# Mutations in a nanobody designed against a thioesterase family protein

The target is a thioesterase family protein from Corynebacterium.

Target sequence: MHSHPKIGDTVEHVYTVRNDKMVPDLFPESEEYRAMPRVFATGFMVGLLEWAAINALKPHLESSEDSLGTVVDIKHSAPTPAGATLTVTAQCVTSAPPYFEWRVTAVDGDGDVAADGLHGRNVIEVERFLRRVDAKAERLVGNS

Starting nanobody, numbered sequentially rather than by an antibody scheme: EVQLVESGGGLVQAGGSLRLSCVASGITIGDRLMAWYRQPPGNERDWVATILDDSTYYADSVKGRFTVSRDNAKNTLYLQMNSLEPEDTATYYCWDQLENIWGQGTLVTVSS

Predicted structure:
């Protein structure tokens, strides 16, 4: 990293919920999920909250670096329909390179808090990380 | 119960060295992300160094002078502080990221 976020640094990410991000879309192979109500899925909400933190890190990364989510500690407390817009705020609350953590909050157009909590990420060297993943894949899939 | 206990602080003259220890109980520190922070008198707590697996990371102000390490057999995190400057005067804390637990701190005073 050539720089890093500081505690208190804040980013916003605005997202209009797409119709293919509903609870039934999360695991299309699951009969159980396909039968569920069509509202913005908690799994996709987690991804949306991560996206704000990903944006917060991106200006600080070298081309060989990326980040991975390591902590997800959120409450998803209001439904969001397709077509509704969420504003996500990520405020840095921990800065200990290569680890960073944000308070992440999603708010809808009525001012309702749809999600709130903490999200942590580690910065990694992509090539080294992928070698570890390949070695693990060989043990779990390739060499049994 | 998770607990972190720092020790090794004290009074040292500029240019001197100290080694801080952080003994963990209730967790195995192994490969966890752990860090040292410091709080200068009348100031906010500042990040000093991180260890994750075998990788180490340092704030610019301490790079080349401080070394973070751990001894898994003793379940202990260390901070070796060399070439100490009066600006290094602070209470030093160890931190475990996963449990979000801090130690009580150990005071380091560097005199001119």
């Amino acid at each position: 990293m050539h720089s890093h976020p500081k505690i208190g640094d804040t980013v916003e990410h605005v997202y209009t919920v797409r119709n293919d991000k509903m609870v039934p879309d999360l695991f299309p192979e699951s009969e159980e999920y396909r039968a569920m109500p069509r509202v913005f899925a908690t799994g996709f909400m987690v991804g949306l909250l991560e996206w704000a933190a990903i944006n917060a890190l991106k200006p600080h990364l070298e081309s060989s670096e990326d980040s991975l989510g390591t902590v997800v500690d959120i409450k998803h407390s209001a439904p969001t329909p397709a077509g509704a817009t969420l504003t996500v705020t990520a405020q840095c609350v921990t800065s200990a390179p290569p680890y960073f953590e944000w308070r992440v909050t999603a708010v809808d157009g009525d001012g309702d808090v749809a999600a709130d909590g903490l999200h942590g990420r580690n910065v990694i060297e992509v090539e080294r990380f992928l070698r570890r993943v390949d070695a693990k894949a060989e043990r779990l899939v390739g060499n049994s | 119960e998770v607990q972190l206990v720092e020790s090794g602080g004290g009074l040292v003259q500029a240019g001197g060295s100290l080694r801080l220890s952080c003994v963990a109980s209730g967790i195995t520190i192994g490969d966890r992300l752990m860090a040292w922070y410091r709080q200068p008198p009348g100031n906010e707590r500042d990040w000093v160094a991180t260890i994750l697996d075998d990788s180490t990371y340092y704030a610019d102000s301490v790079k080349g002078r401080f070394t973070v390490s751990r001894d898994n057999a003793k379940n202990t995190l260390y901070l070796q502080m060399n070439s100490l400057e009066p600006e290094d005067t602070a209470t030093y804390y160890c931190w475990d990221q996963l449990e979000n637990i801090w130690g009580q701190g150990t005071l380091v005073t560097v005199s001119s």

Every structure and binding outcome below is computed, and none has been measured.

## D53Y

The first design replaces D53, a residue in the binder's CDR2 that only grazes R132 on a target helix. The predicted effect of D53Y on binding is positive, and this design becomes the template, the best so far and the basis for further mutations.

Y53 lies against R132, probably because an aromatic ring offers arginine a broad, flat surface. Binder L33 also gains contact with target P98, and binder L52 with target N122.

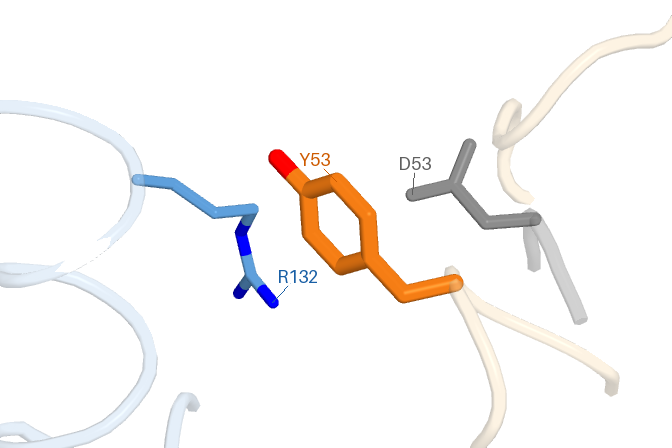
D53Y beside target R132, with the old side chain in gray, the new one in orange and the target in blue. Each close-up shows one of several predicted models, with close polar atoms joined by dashes; the text counts only contacts that most of the models share.

## L33Q

L33, in the binder's CDR1, rests against P98 and the strand residue Y99 of the target. The binder is altered by L33Q, and its modelled grip is greatly loosened, so the template stands.

No reliable binding arrangement emerges. A polar amide is likely a poor substitute for leucine's compact, nonpolar branch against these two rings.

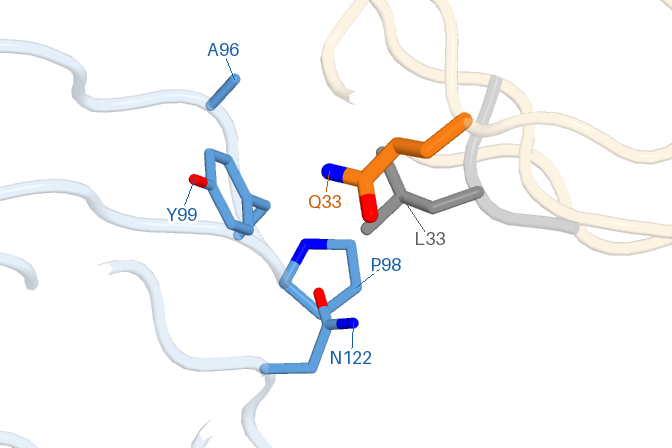
L33Q with target A96, P98, Y99 and N122.

## Y53N

Asparagine replaces the binder tyrosine that leans on target R132. The prediction for Y53N: a worse binder. The template keeps Y53.

N53 holds no consistent contact, and the links from binder L33 to target P98 and from binder L52 to target N122 disappear. This suggests that tyrosine contributes more than the removal of aspartate's charge.

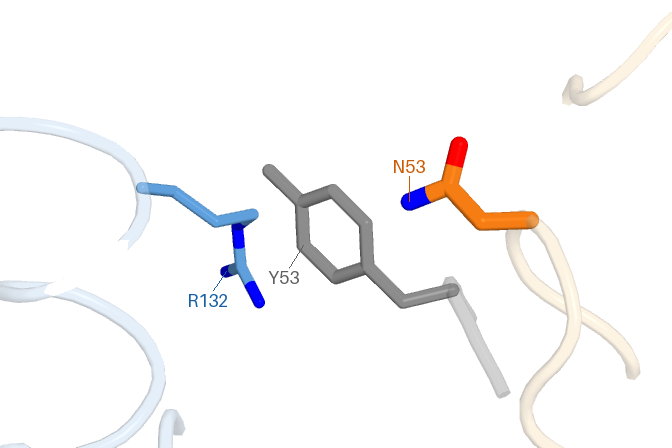
Y53N with target R132.

## L52N

Binder L52, in CDR2, touches P98 in a target loop and N122 in a target strand. In the model, L52N appears highly detrimental to binding and is discarded.

N52 only brushes P98 and loses N122. Asparagine probably offers too little nonpolar surface to span the two.

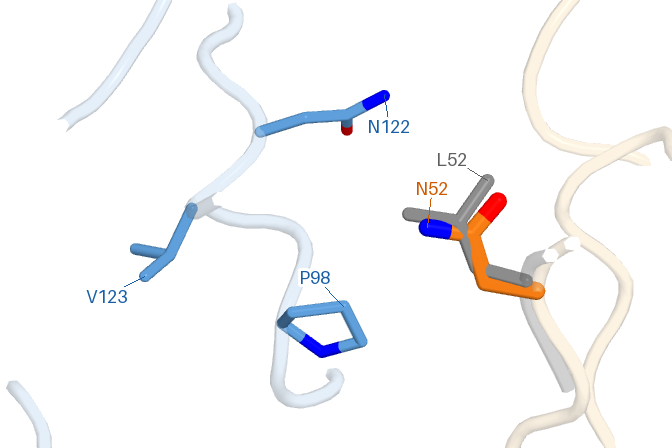
L52N with target P98, N122 and V123.

## L33M

Methionine replaces the binder leucine that meets target P98 and Y99. The computed effect of L33M on binding is strongly negative, and L33 stays.

The nanobody cannot be placed with confidence. Since methionine is also nonpolar, leucine's branched shape may matter as well as its hydrophobicity.

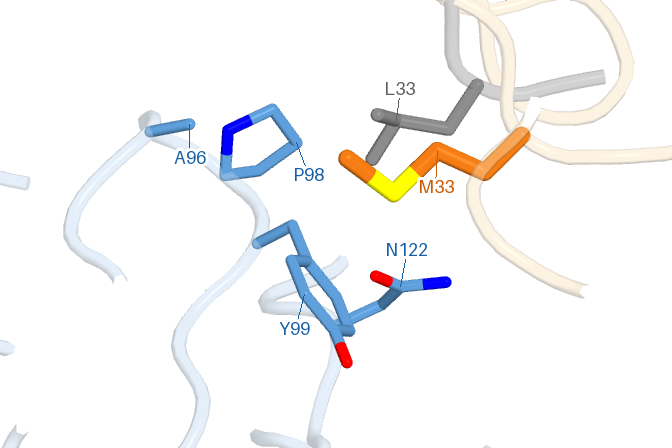
L33M with target A96, P98, Y99 and N122.

## T50H and S55T

In CDR2, binder T50 hydrogen-bonds to the backbone of target P97 and touches both P97 and P98, while binder S55 just reaches target R128. With T50H and S55T, the predicted grip is much looser, and neither mutation is kept.

The complex is too uncertain to yield contacts. Histidine may be too bulky so near the target backbone, but the paired mutations cannot be judged separately.

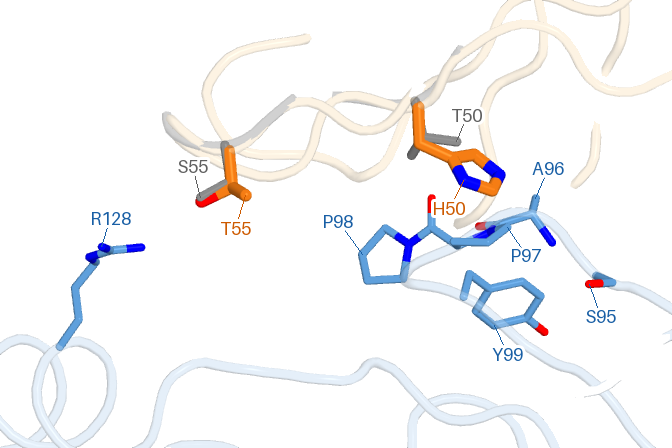
T50H and S55T laid onto the template's pose, with target S95 to Y99 and R128.

## L33N

This design puts asparagine where binder L33 sits against target P98 and Y99. The expectation for L33N: a far worse binder. The template is unchanged.

No dependable pose is found. Asparagine resembles leucine in outline but is polar, so shape alone seems insufficient here.

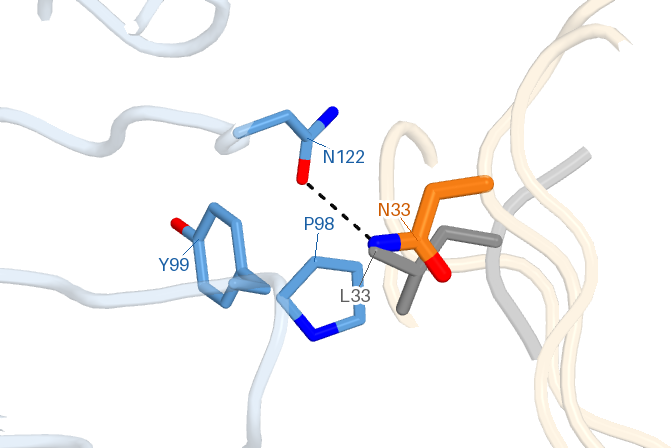
L33N with target P98, Y99 and N122.

## L52W

Tryptophan replaces binder L52, which spans target P98 and N122. L52W appears beneficial to predicted binding and joins Y53 in the template.

W52 keeps both contacts and adds I124 on the target strand. The larger indole ring likely covers nonpolar surface beyond leucine's reach.

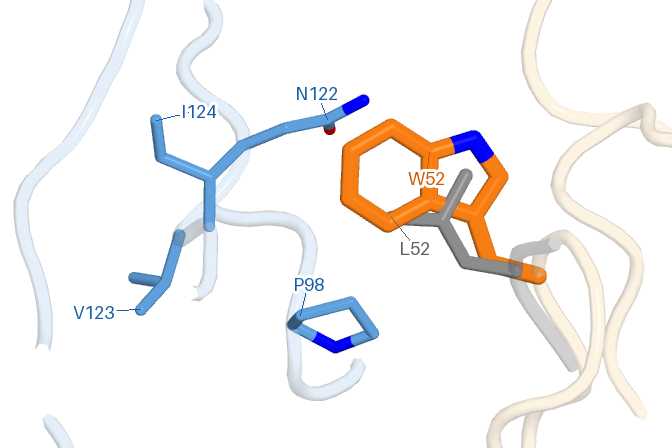
L52W with target P98, N122, V123 and I124.

## T50S and Y57W

The binder's CDR2 residues T50 and Y57 both lie against target P97 and P98, and T50 also hydrogen-bonds to the P97 backbone. The modelled effect of T50S with Y57W is positive, and both enter the template.

S50 keeps the hydrogen bond but gives up threonine's packing, while W57 covers both prolines. A broader ring may suit the prolines, with serine leaving it room, but the contacts do not clearly explain the gain and neither mutation can be credited alone.

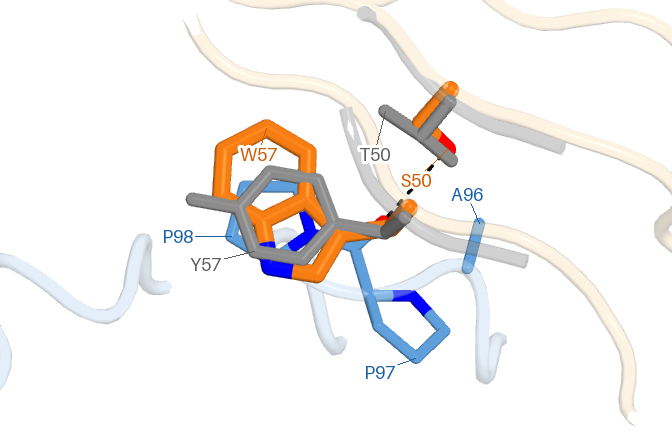
T50S and Y57W with target A96, P97 and P98.

## Y53K

The ring of binder Y53 rests on target R132. The binder is altered by Y53K, and its predicted grip is thereby loosened. Y53 is retained.

K53 still touches R132 but brings a positive charge close to it. Repulsion and the loss of the ring probably both contribute.

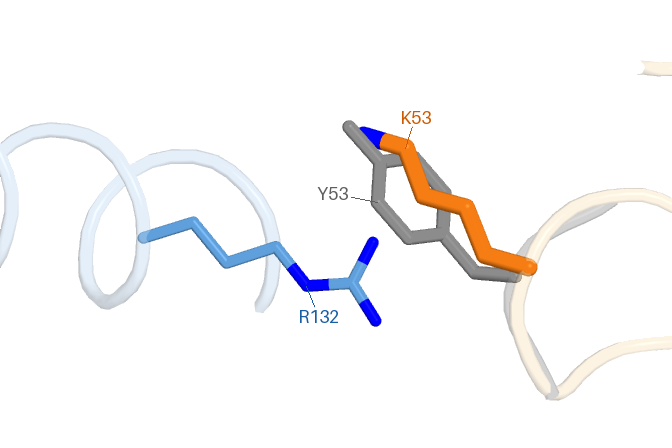
Y53K with target R132.

## S50D and W52Y

Binder S50 hydrogen-bonds to the backbone of target P97, and binder W52 covers target P98, N122 and I124. The computed result for S50D with W52Y: a much worse binder. Both are dropped.

The nanobody adopts a different pose, in which D50 forms salt bridges with target R131 and R132, and Y52 meets target A135, K136 and R139. Charged aspartate cannot donate serine's hydrogen bond, which may encourage the move, although W52Y could share responsibility. The new salt bridges apparently do not make up for the original fit.

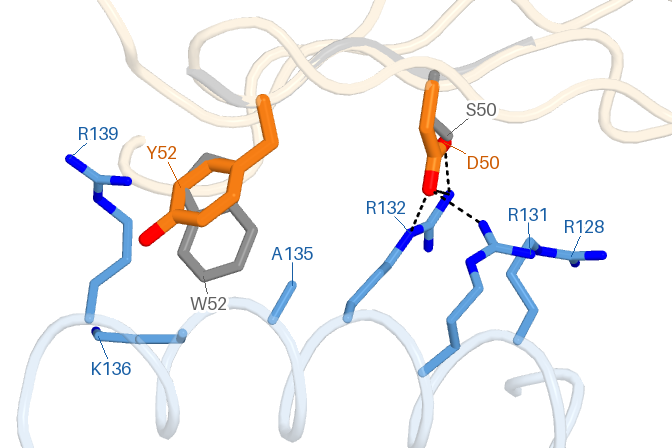
S50D and W52Y, with the template laid onto the new pose beside target R128, R131, R132, A135, K136 and R139.

## L33R

Arginine takes the place of binder L33 beside target P98 and Y99. L33R appears severely detrimental to modelled binding and is not adopted.

The binder's position is unresolved. A long, charged side chain probably fits poorly against rings that accommodate leucine.

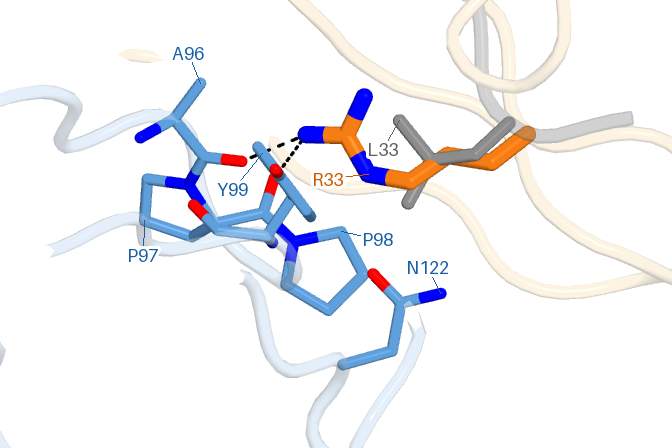
L33R with target A96 to Y99 and N122.

## L33F and Y53K

Binder L33 contacts target P98 and Y99, and binder Y53 contacts target R132. The predicted effect of L33F with Y53K is strongly negative, leaving the template as it is.

No trustworthy complex results. Y53K alone costs less on the same template and preserves a pose, so L33F likely adds to the damage, perhaps because its rigid ring is too large for the space.

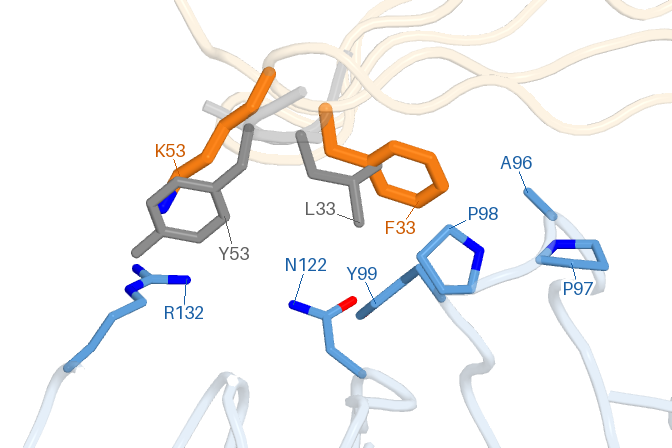
L33F and Y53K with target A96 to Y99, N122 and R132.

## S50Q

Binder S50 makes a hydrogen bond to the target backbone at P97. When the binder is altered by S50Q, its expected grip is sharply loosened, so serine remains.

The prediction settles on no clear placement. Glutamine can donate a hydrogen bond but is probably too long to do so from this position.

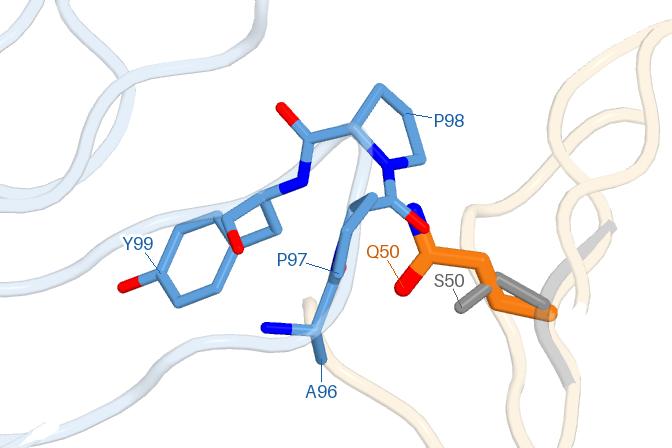
S50Q laid onto the template's pose, with target A96 to Y99.

## L33G and D54F

Binder L33 nestles against target P98 and Y99, whereas D54 in CDR2 has no lasting contact with the target. The prediction for L33G with D54F: a far worse binder. Neither mutation is carried forward.

The binding geometry is uncertain. Glycine removes the side chain that meets both rings, a plausible cause given the other results at position 33, though a contribution from D54F cannot be excluded.

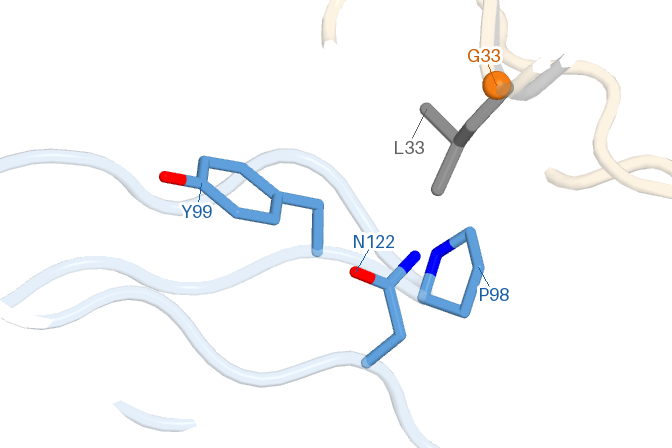
L33G with target P98, Y99 and N122.

## The final design: T50S, L52W, D53Y and Y57W

The best design overall is the template completed by T50S and Y57W. It is predicted to bind far better than the starting nanobody, and its interface is modelled with confidence.

Final sequence: EVQLVESGGGLVQAGGSLRLSCVASGITIGDRLMAWYRQPPGNERDWVASIWYDSTWYADSVKGRFTVSRDNAKNTLYLQMNSLEPEDTATYYCWDQLENIWGQGTLVTVSS

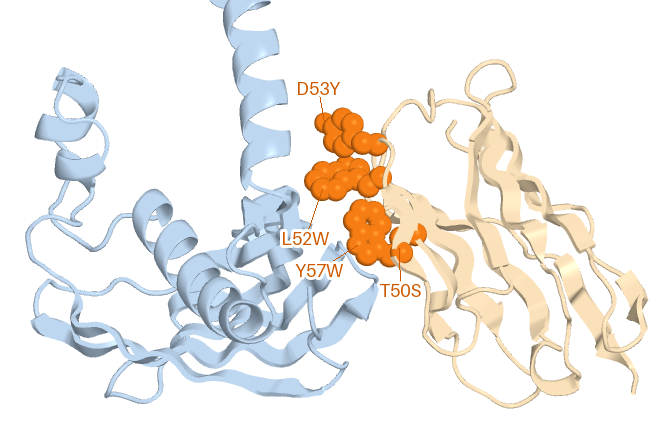
The whole final complex, with the target in pale blue, the binder in pale orange and the side chains that differ from the start as orange spheres.

## What the target wants from a binder

The predictions favor nonpolar and aromatic cover for the target segment from A96 to Y99. In the binder's framework, Y37 meets target A96, and W47 meets A96 and P97. In CDR3, W95 and Q97 lie against target Y99. These four positions are never varied, so their preferences are unknown. Binder position 33 favors leucine against target P98 and Y99, and every replacement tried, alone or paired, leaves the pose uncertain.

In CDR2, the predictions favor a small hydroxyl side chain at position 50 to hydrogen-bond with the target's P97 backbone. Around it they favor rings: tryptophan at 52 across target P98, N122 and I124, tyrosine at 53 against target R132, and an aromatic residue at 57 over the two prolines, where tryptophan is tested only alongside T50S. Binder S55 adds a hydrogen bond to target R128.

The same predictions advise against changing leucine's shape or polarity at 33, placing bulky or charged residues at 50, putting a small polar residue at 52 or 53, and bringing a positive charge next to target R132.